Fitting a nanobody to a mixed polar and nonpolar surface

A protein surface that mixes nonpolar patches with charged side chains poses a double problem: a binder must cover the patches closely while leaving each charge either a partner or access to water. The site considered here, on a putative adenylyltransferase from Effusibacillus consociatus, is such a surface. All structures and binding outcomes below are computed predictions, not measurements.

Target sequence: MSVQNNRQSFLGESLDDVLENCLIGIVGLGGGGSQIVQQLAHIGFKHYVLYDYDEIEDTNLNRLVGATKLDVELRLSKMIIAVRLIRGLVPDAVITKVNRRWQEEPDYLKPCDIIFGCLDGYQNRAELEAYTRRSLIPYIDIGMDVKKVDNEPPRMSGQVMQAFRGFPV

Starting nanobody: QVQLVESGGGLVQPGGRLRLSCAASGFTESIHLMQWYRQSPGTERELVAAIFFAPSPTDYGDSVKGRFTISRDNAKTTVYLEMNSLKPEDTATYYCSAKAGSRFYWGRGTQVTVSS

Numbering runs sequentially along each chain, without an antibody scheme, and target residues are always labeled as such. The nanobody's F52, in the CDR2 loop, lies against target T96, Y108 and P111. In CDR3, F104 rests on target N21 and H47, and K99 pairs with target D113, while framework residues Y37 and L47 cover target V94. Each variant is built on and compared with the reference, the best design so far.

Computed for F52V, P57F and R103K together: much weaker binding. No reliable pose emerges. The changes shrink the ring at 52, replace a proline lying on target Y108 and alter an arginine that only grazes the target, but their effects cannot be separated.

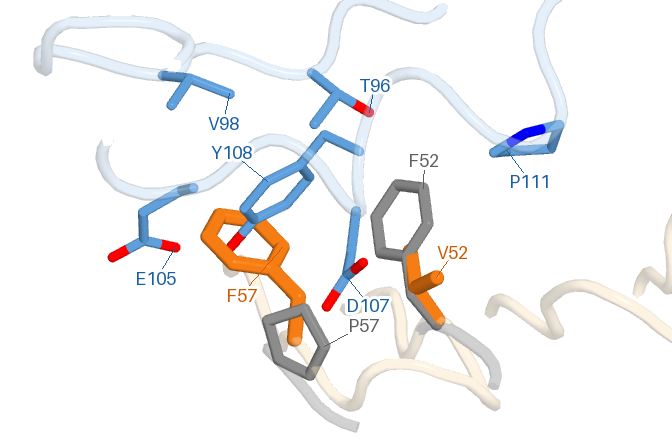
F52V and P57F on the earlier pose near target T96, Y108 and P111, with old side chains gray, new ones orange and target residues blue. Here and below, any dashes link polar atoms that lie close in one sampled model; the discussion ignores those that don't recur across predictions.

Modeling A54Y suggests better binding. Position 54 keeps its backbone hydrogen bond to target K110, and framework R45 gains a salt bridge to target E20. The ring itself adds no contact that explains the gain. This variant becomes the reference.

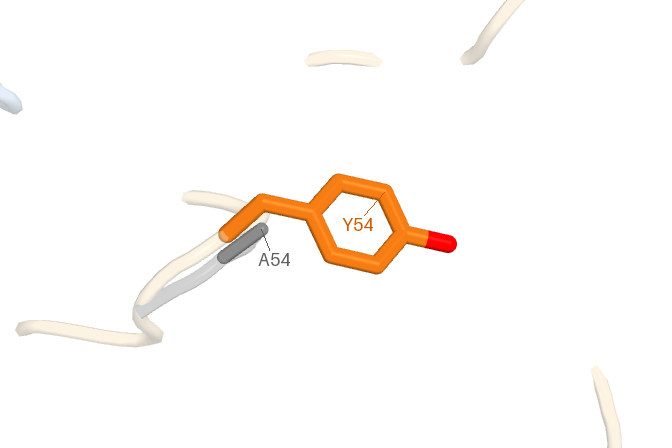
A54Y, with no target residue close enough to draw.

The P55G variant is predicted to bind about as well. The proline's contact with target D107 passes to Y54 as the pose shifts, and D59 pairs with target K97. These gains may offset the loss of the bond to target K110 and of E44's contacts with target P91 and D92. The change is not kept.

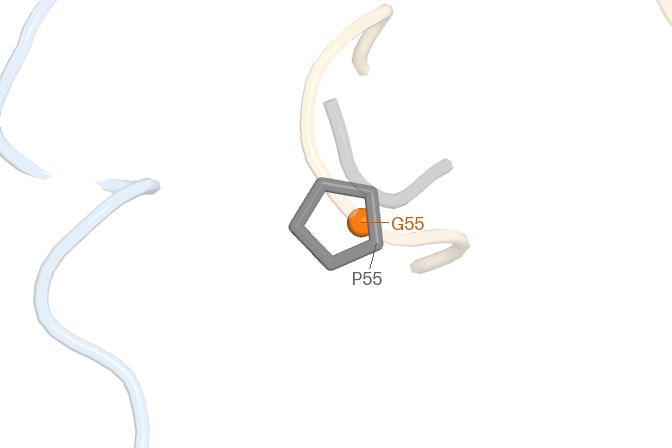
P55G, with the old binder laid onto the new pose.

In the model, L33A, T58A and R103T make for a far worse binder, with no dependable pose. In the reference, L33 touches target P111, the T58 backbone bonds to target Y108, and R103 brushes target N21. Shortening the leucine may cost nonpolar contact, though any of the three changes could be responsible.

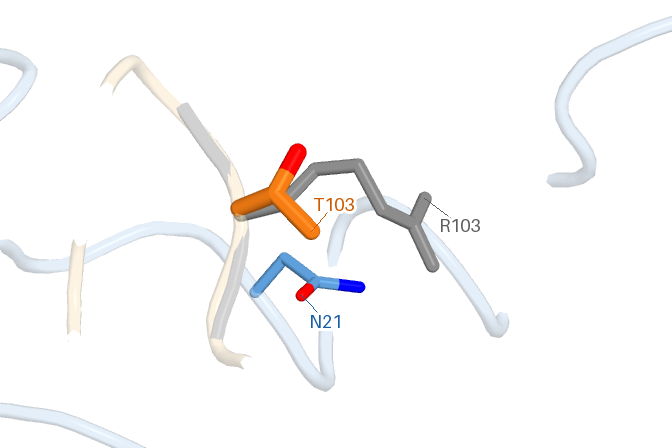
R103T on the earlier pose, beside target N21.

H32G, L33I and P57Y are modeled together, and they appear to impair binding greatly. Both H32 and L33, in CDR1, had rested on target P111, and P57 on target Y108. The variant cannot be placed with confidence, so its contacts are unknown.

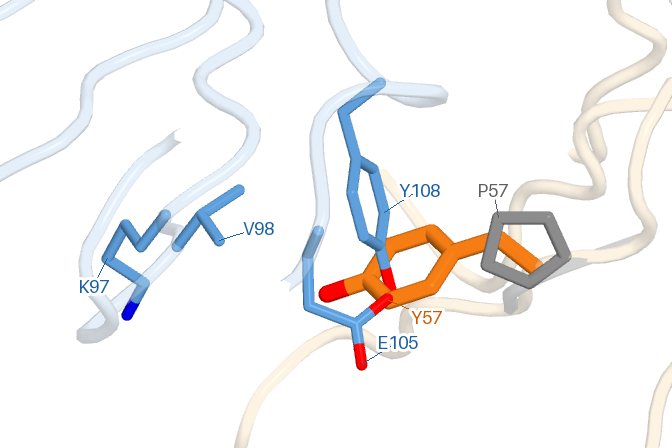
P57Y on the earlier pose, near target K97, V98, E105 and Y108.

F52Y, within CDR2, is predicted to disfavor binding. The ring still meets target Y108 and P111 but leaves target T96, and the R45 salt bridge to target E20 disappears. The added hydroxyl is probably hard to accommodate on this largely nonpolar patch.

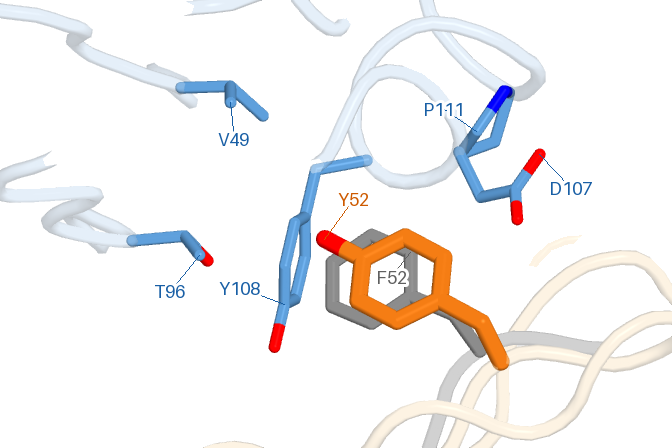
F52Y among target V49, T96, Y108 and P111.

For Y54W, P57L and F104D, the computed result is much weaker binding, without a credible pose. Aspartate puts a short, charged group where a ring covered target N21 and H47. That is a plausible cost, but the residues meeting target K110 and Y108 change too, so the cause stays open.

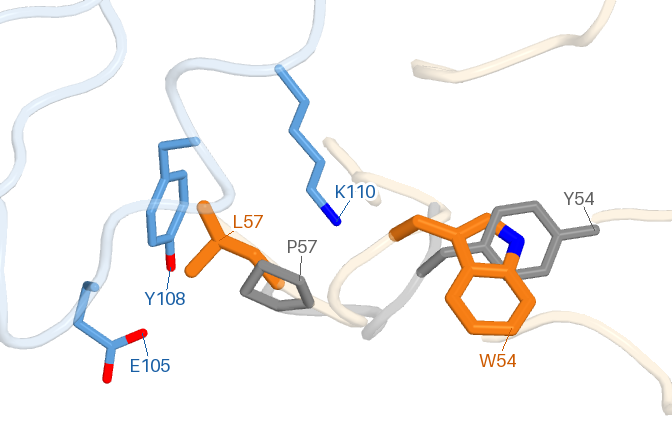
Y54W and P57L on the earlier pose, near target E105, Y108 and K110.

Modeling H32Y suggests poorer binding. Tyrosine touches target P111 just as histidine does, so the contacts do not explain the decline.

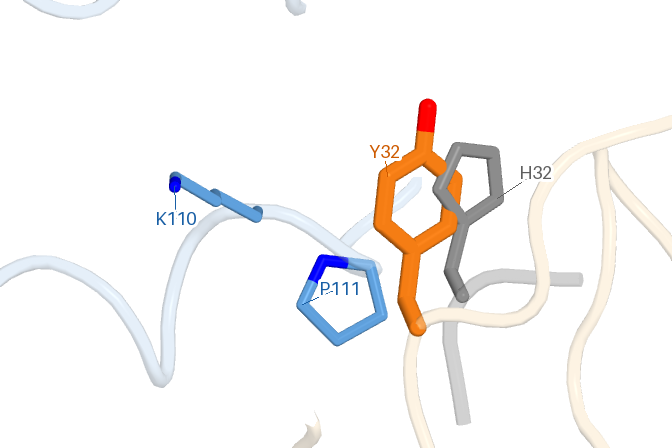
H32Y beside target K110 and P111.

The L33F variant is expected to bind worse. Leucine reaches target P111, whereas phenylalanine finds no lasting partner. The pose shifts, separating E44 from target P91 and D92, and P55 from target D107. The rigid ring seems to fit poorly: a larger nonpolar side chain need not bury more surface.

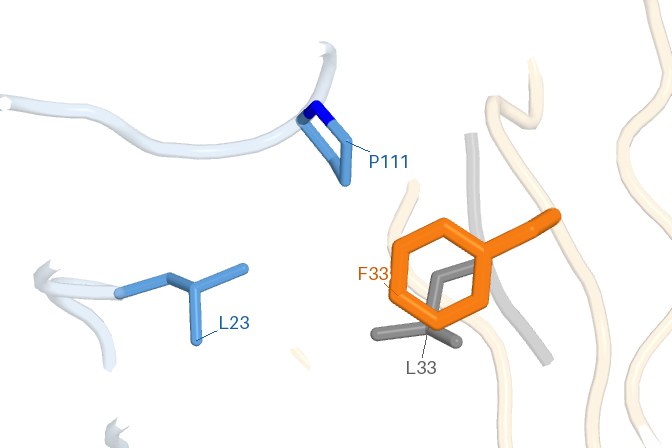
L33F near target L23 and P111.

F104S alone makes for a far worse predicted binder, with no reliable pose. Phenylalanine had covered target N21 and H47 while its backbone bonded to that same asparagine. Serine has the same backbone groups, so the missing ring is the likely cause.

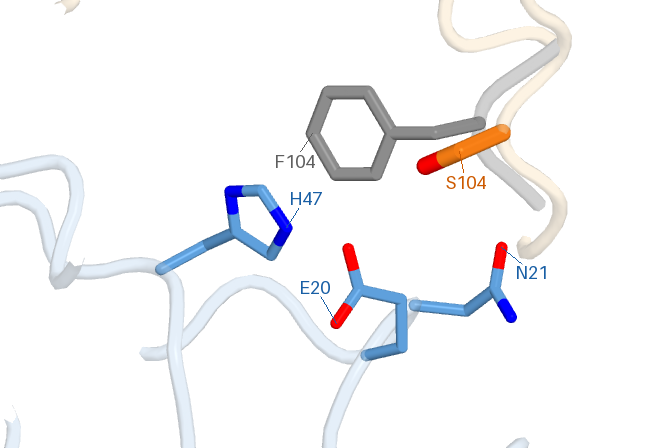
F104S on the earlier pose, near target E20, N21 and H47.

When F52A is modeled, it appears to impair binding. Alanine loses the contacts with target T96, Y108 and P111, presumably because a methyl group cannot span them. The pose shifts, bringing Q35 onto target V94 and Y37 onto target D92, while E44's packing and the bond to target K110 are lost.

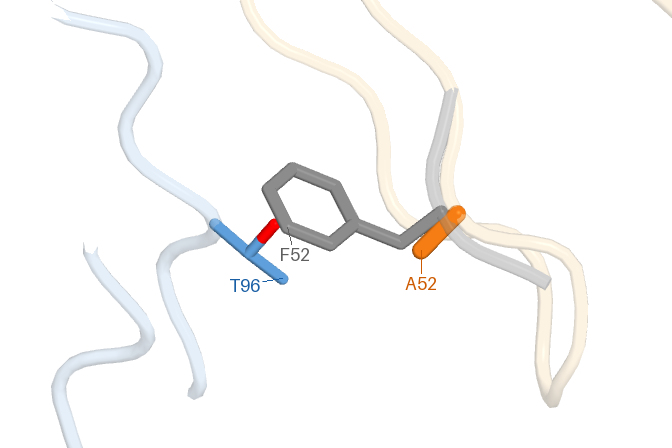
F52A near target T96, with the old binder laid onto the new pose.

H32Y, L33M and G101N, in CDR1 and CDR3, are predicted to disfavor binding. Y32 stays on target P111, but M33 leaves it and only grazes target V94, and N101 loses glycine's faint contact with target D113. Links from E44, Y54 and D62 to target D92, K110 and K97, respectively, also go. H32Y is unfavorable alone, and the share of the other two is unknown.

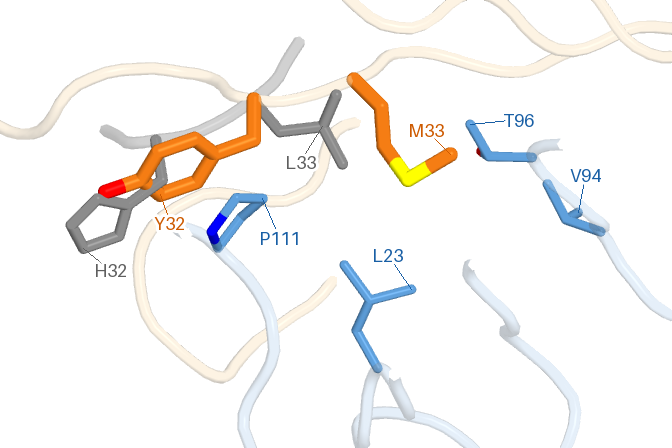
L33M and H32Y near target L23, V94, T96 and P111.

Computed for F52M, P55G and S56G: much tighter binding. M52 retains the contacts with target T96, Y108 and P111, G55 gives up target D107, and G56 lightly touches target Y108. In a shifted pose, L33 reaches target V94, and Y37 lies against target D92 and bonds to its backbone. E44's packing and the bond to target K110 are lost. Since P55G alone is neutral, the gain probably requires methionine, the second glycine or a combination that lets the loop settle differently. All three changes enter the reference.

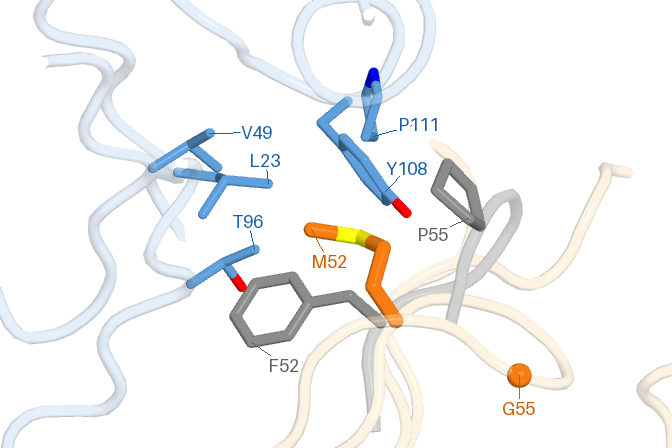
F52M and P55G near target T96, Y108 and P111, with the old binder laid onto the new pose.

Modeling the reversal M52F suggests poorer binding. Phenylalanine touches the same three target residues, but L33 loses target V94. This isolates a contribution from methionine in the glycine-containing loop, perhaps because a flexible chain follows the surface better than a flat ring. M52 stays.

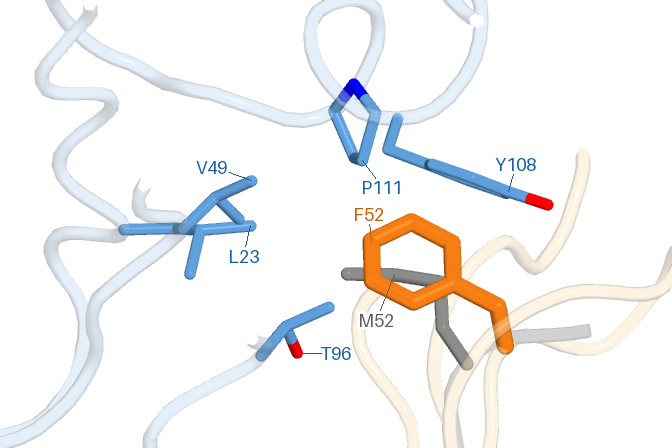
M52F among target L23, V49, T96, Y108 and P111.

The F104Y variant is predicted to bind worse. The ring still covers target N21 and H47, but the hydrogen bond from the binder's backbone gives way to one to the backbone of target N21. Y37 also loses its hold on target D92. Accommodating the hydroxyl may disturb the fit elsewhere.

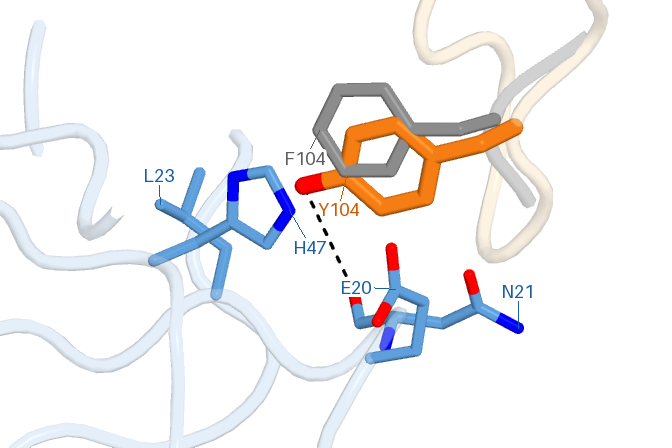
F104Y beside target E20, N21, L23 and H47.

P57L makes for a better predicted binder. Proline in the reference touches target T96 and Y108, and leucine keeps both while extending to target V98. Y54 now hydrogen bonds to target E105 and lies against target D107 and Y108, although L33 loses target V94. Leucine's longer nonpolar reach and freer backbone may both help, and the change is kept. It also appeared in a much weaker triple variant, which shows how little a combined result says about each member.

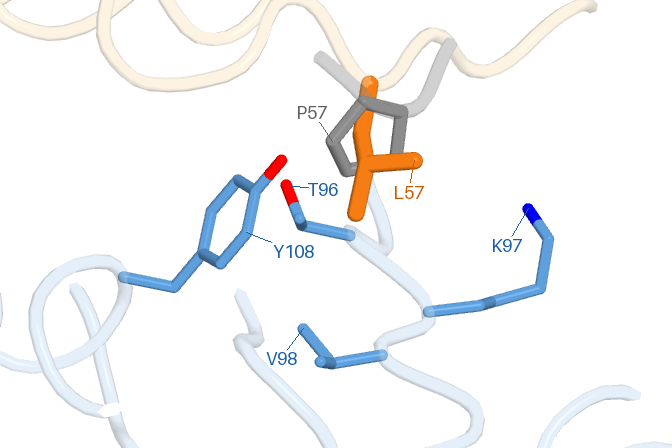
P57L near target T96, K97, V98 and Y108.

This last variant is the best overall. It carries F52M, A54Y, P55G, S56G and P57L, and is predicted to bind far better than the starting nanobody, with a confidently modeled interface.

Final sequence: QVQLVESGGGLVQPGGRLRLSCAASGFTESIHLMQWYRQSPGTERELVAAIMFYGGLTDYGDSVKGRFTISRDNAKTTVYLEMNSLKPEDTATYYCSAKAGSRFYWGRGTQVTVSS

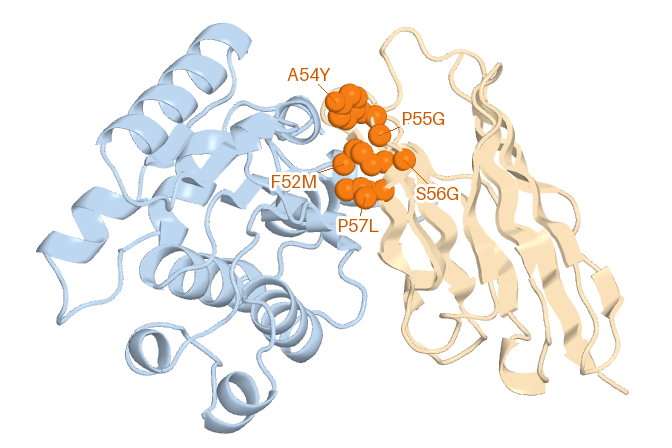
The final complex, with the target pale blue, the binder pale orange and side chains that differ from the start as orange spheres.

The predictions favor a binder that covers target T96, V98, Y108 and P111 with adaptable nonpolar side chains: methionine at 52 and leucine at 57, in a loop with glycines at 55 and 56. Tyrosine at 54 supplies a ring for target Y108 and a hydrogen bond for target E105. They also favor keeping phenylalanine at 104 against target N21 and H47, histidine at 32 against target P111, and leucine at 33.

Around these positions, Y37, L47 and A50 cover target V94, and salt bridges join R45 to target E20 and D92, D59 to target R87 and K97, and K99 to target D113, although no variant tests these residues. The predictions argue against cutting back the side chains at 52 or 104, putting tyrosine at either, or placing bulkier aromatic residues at 32 and 33.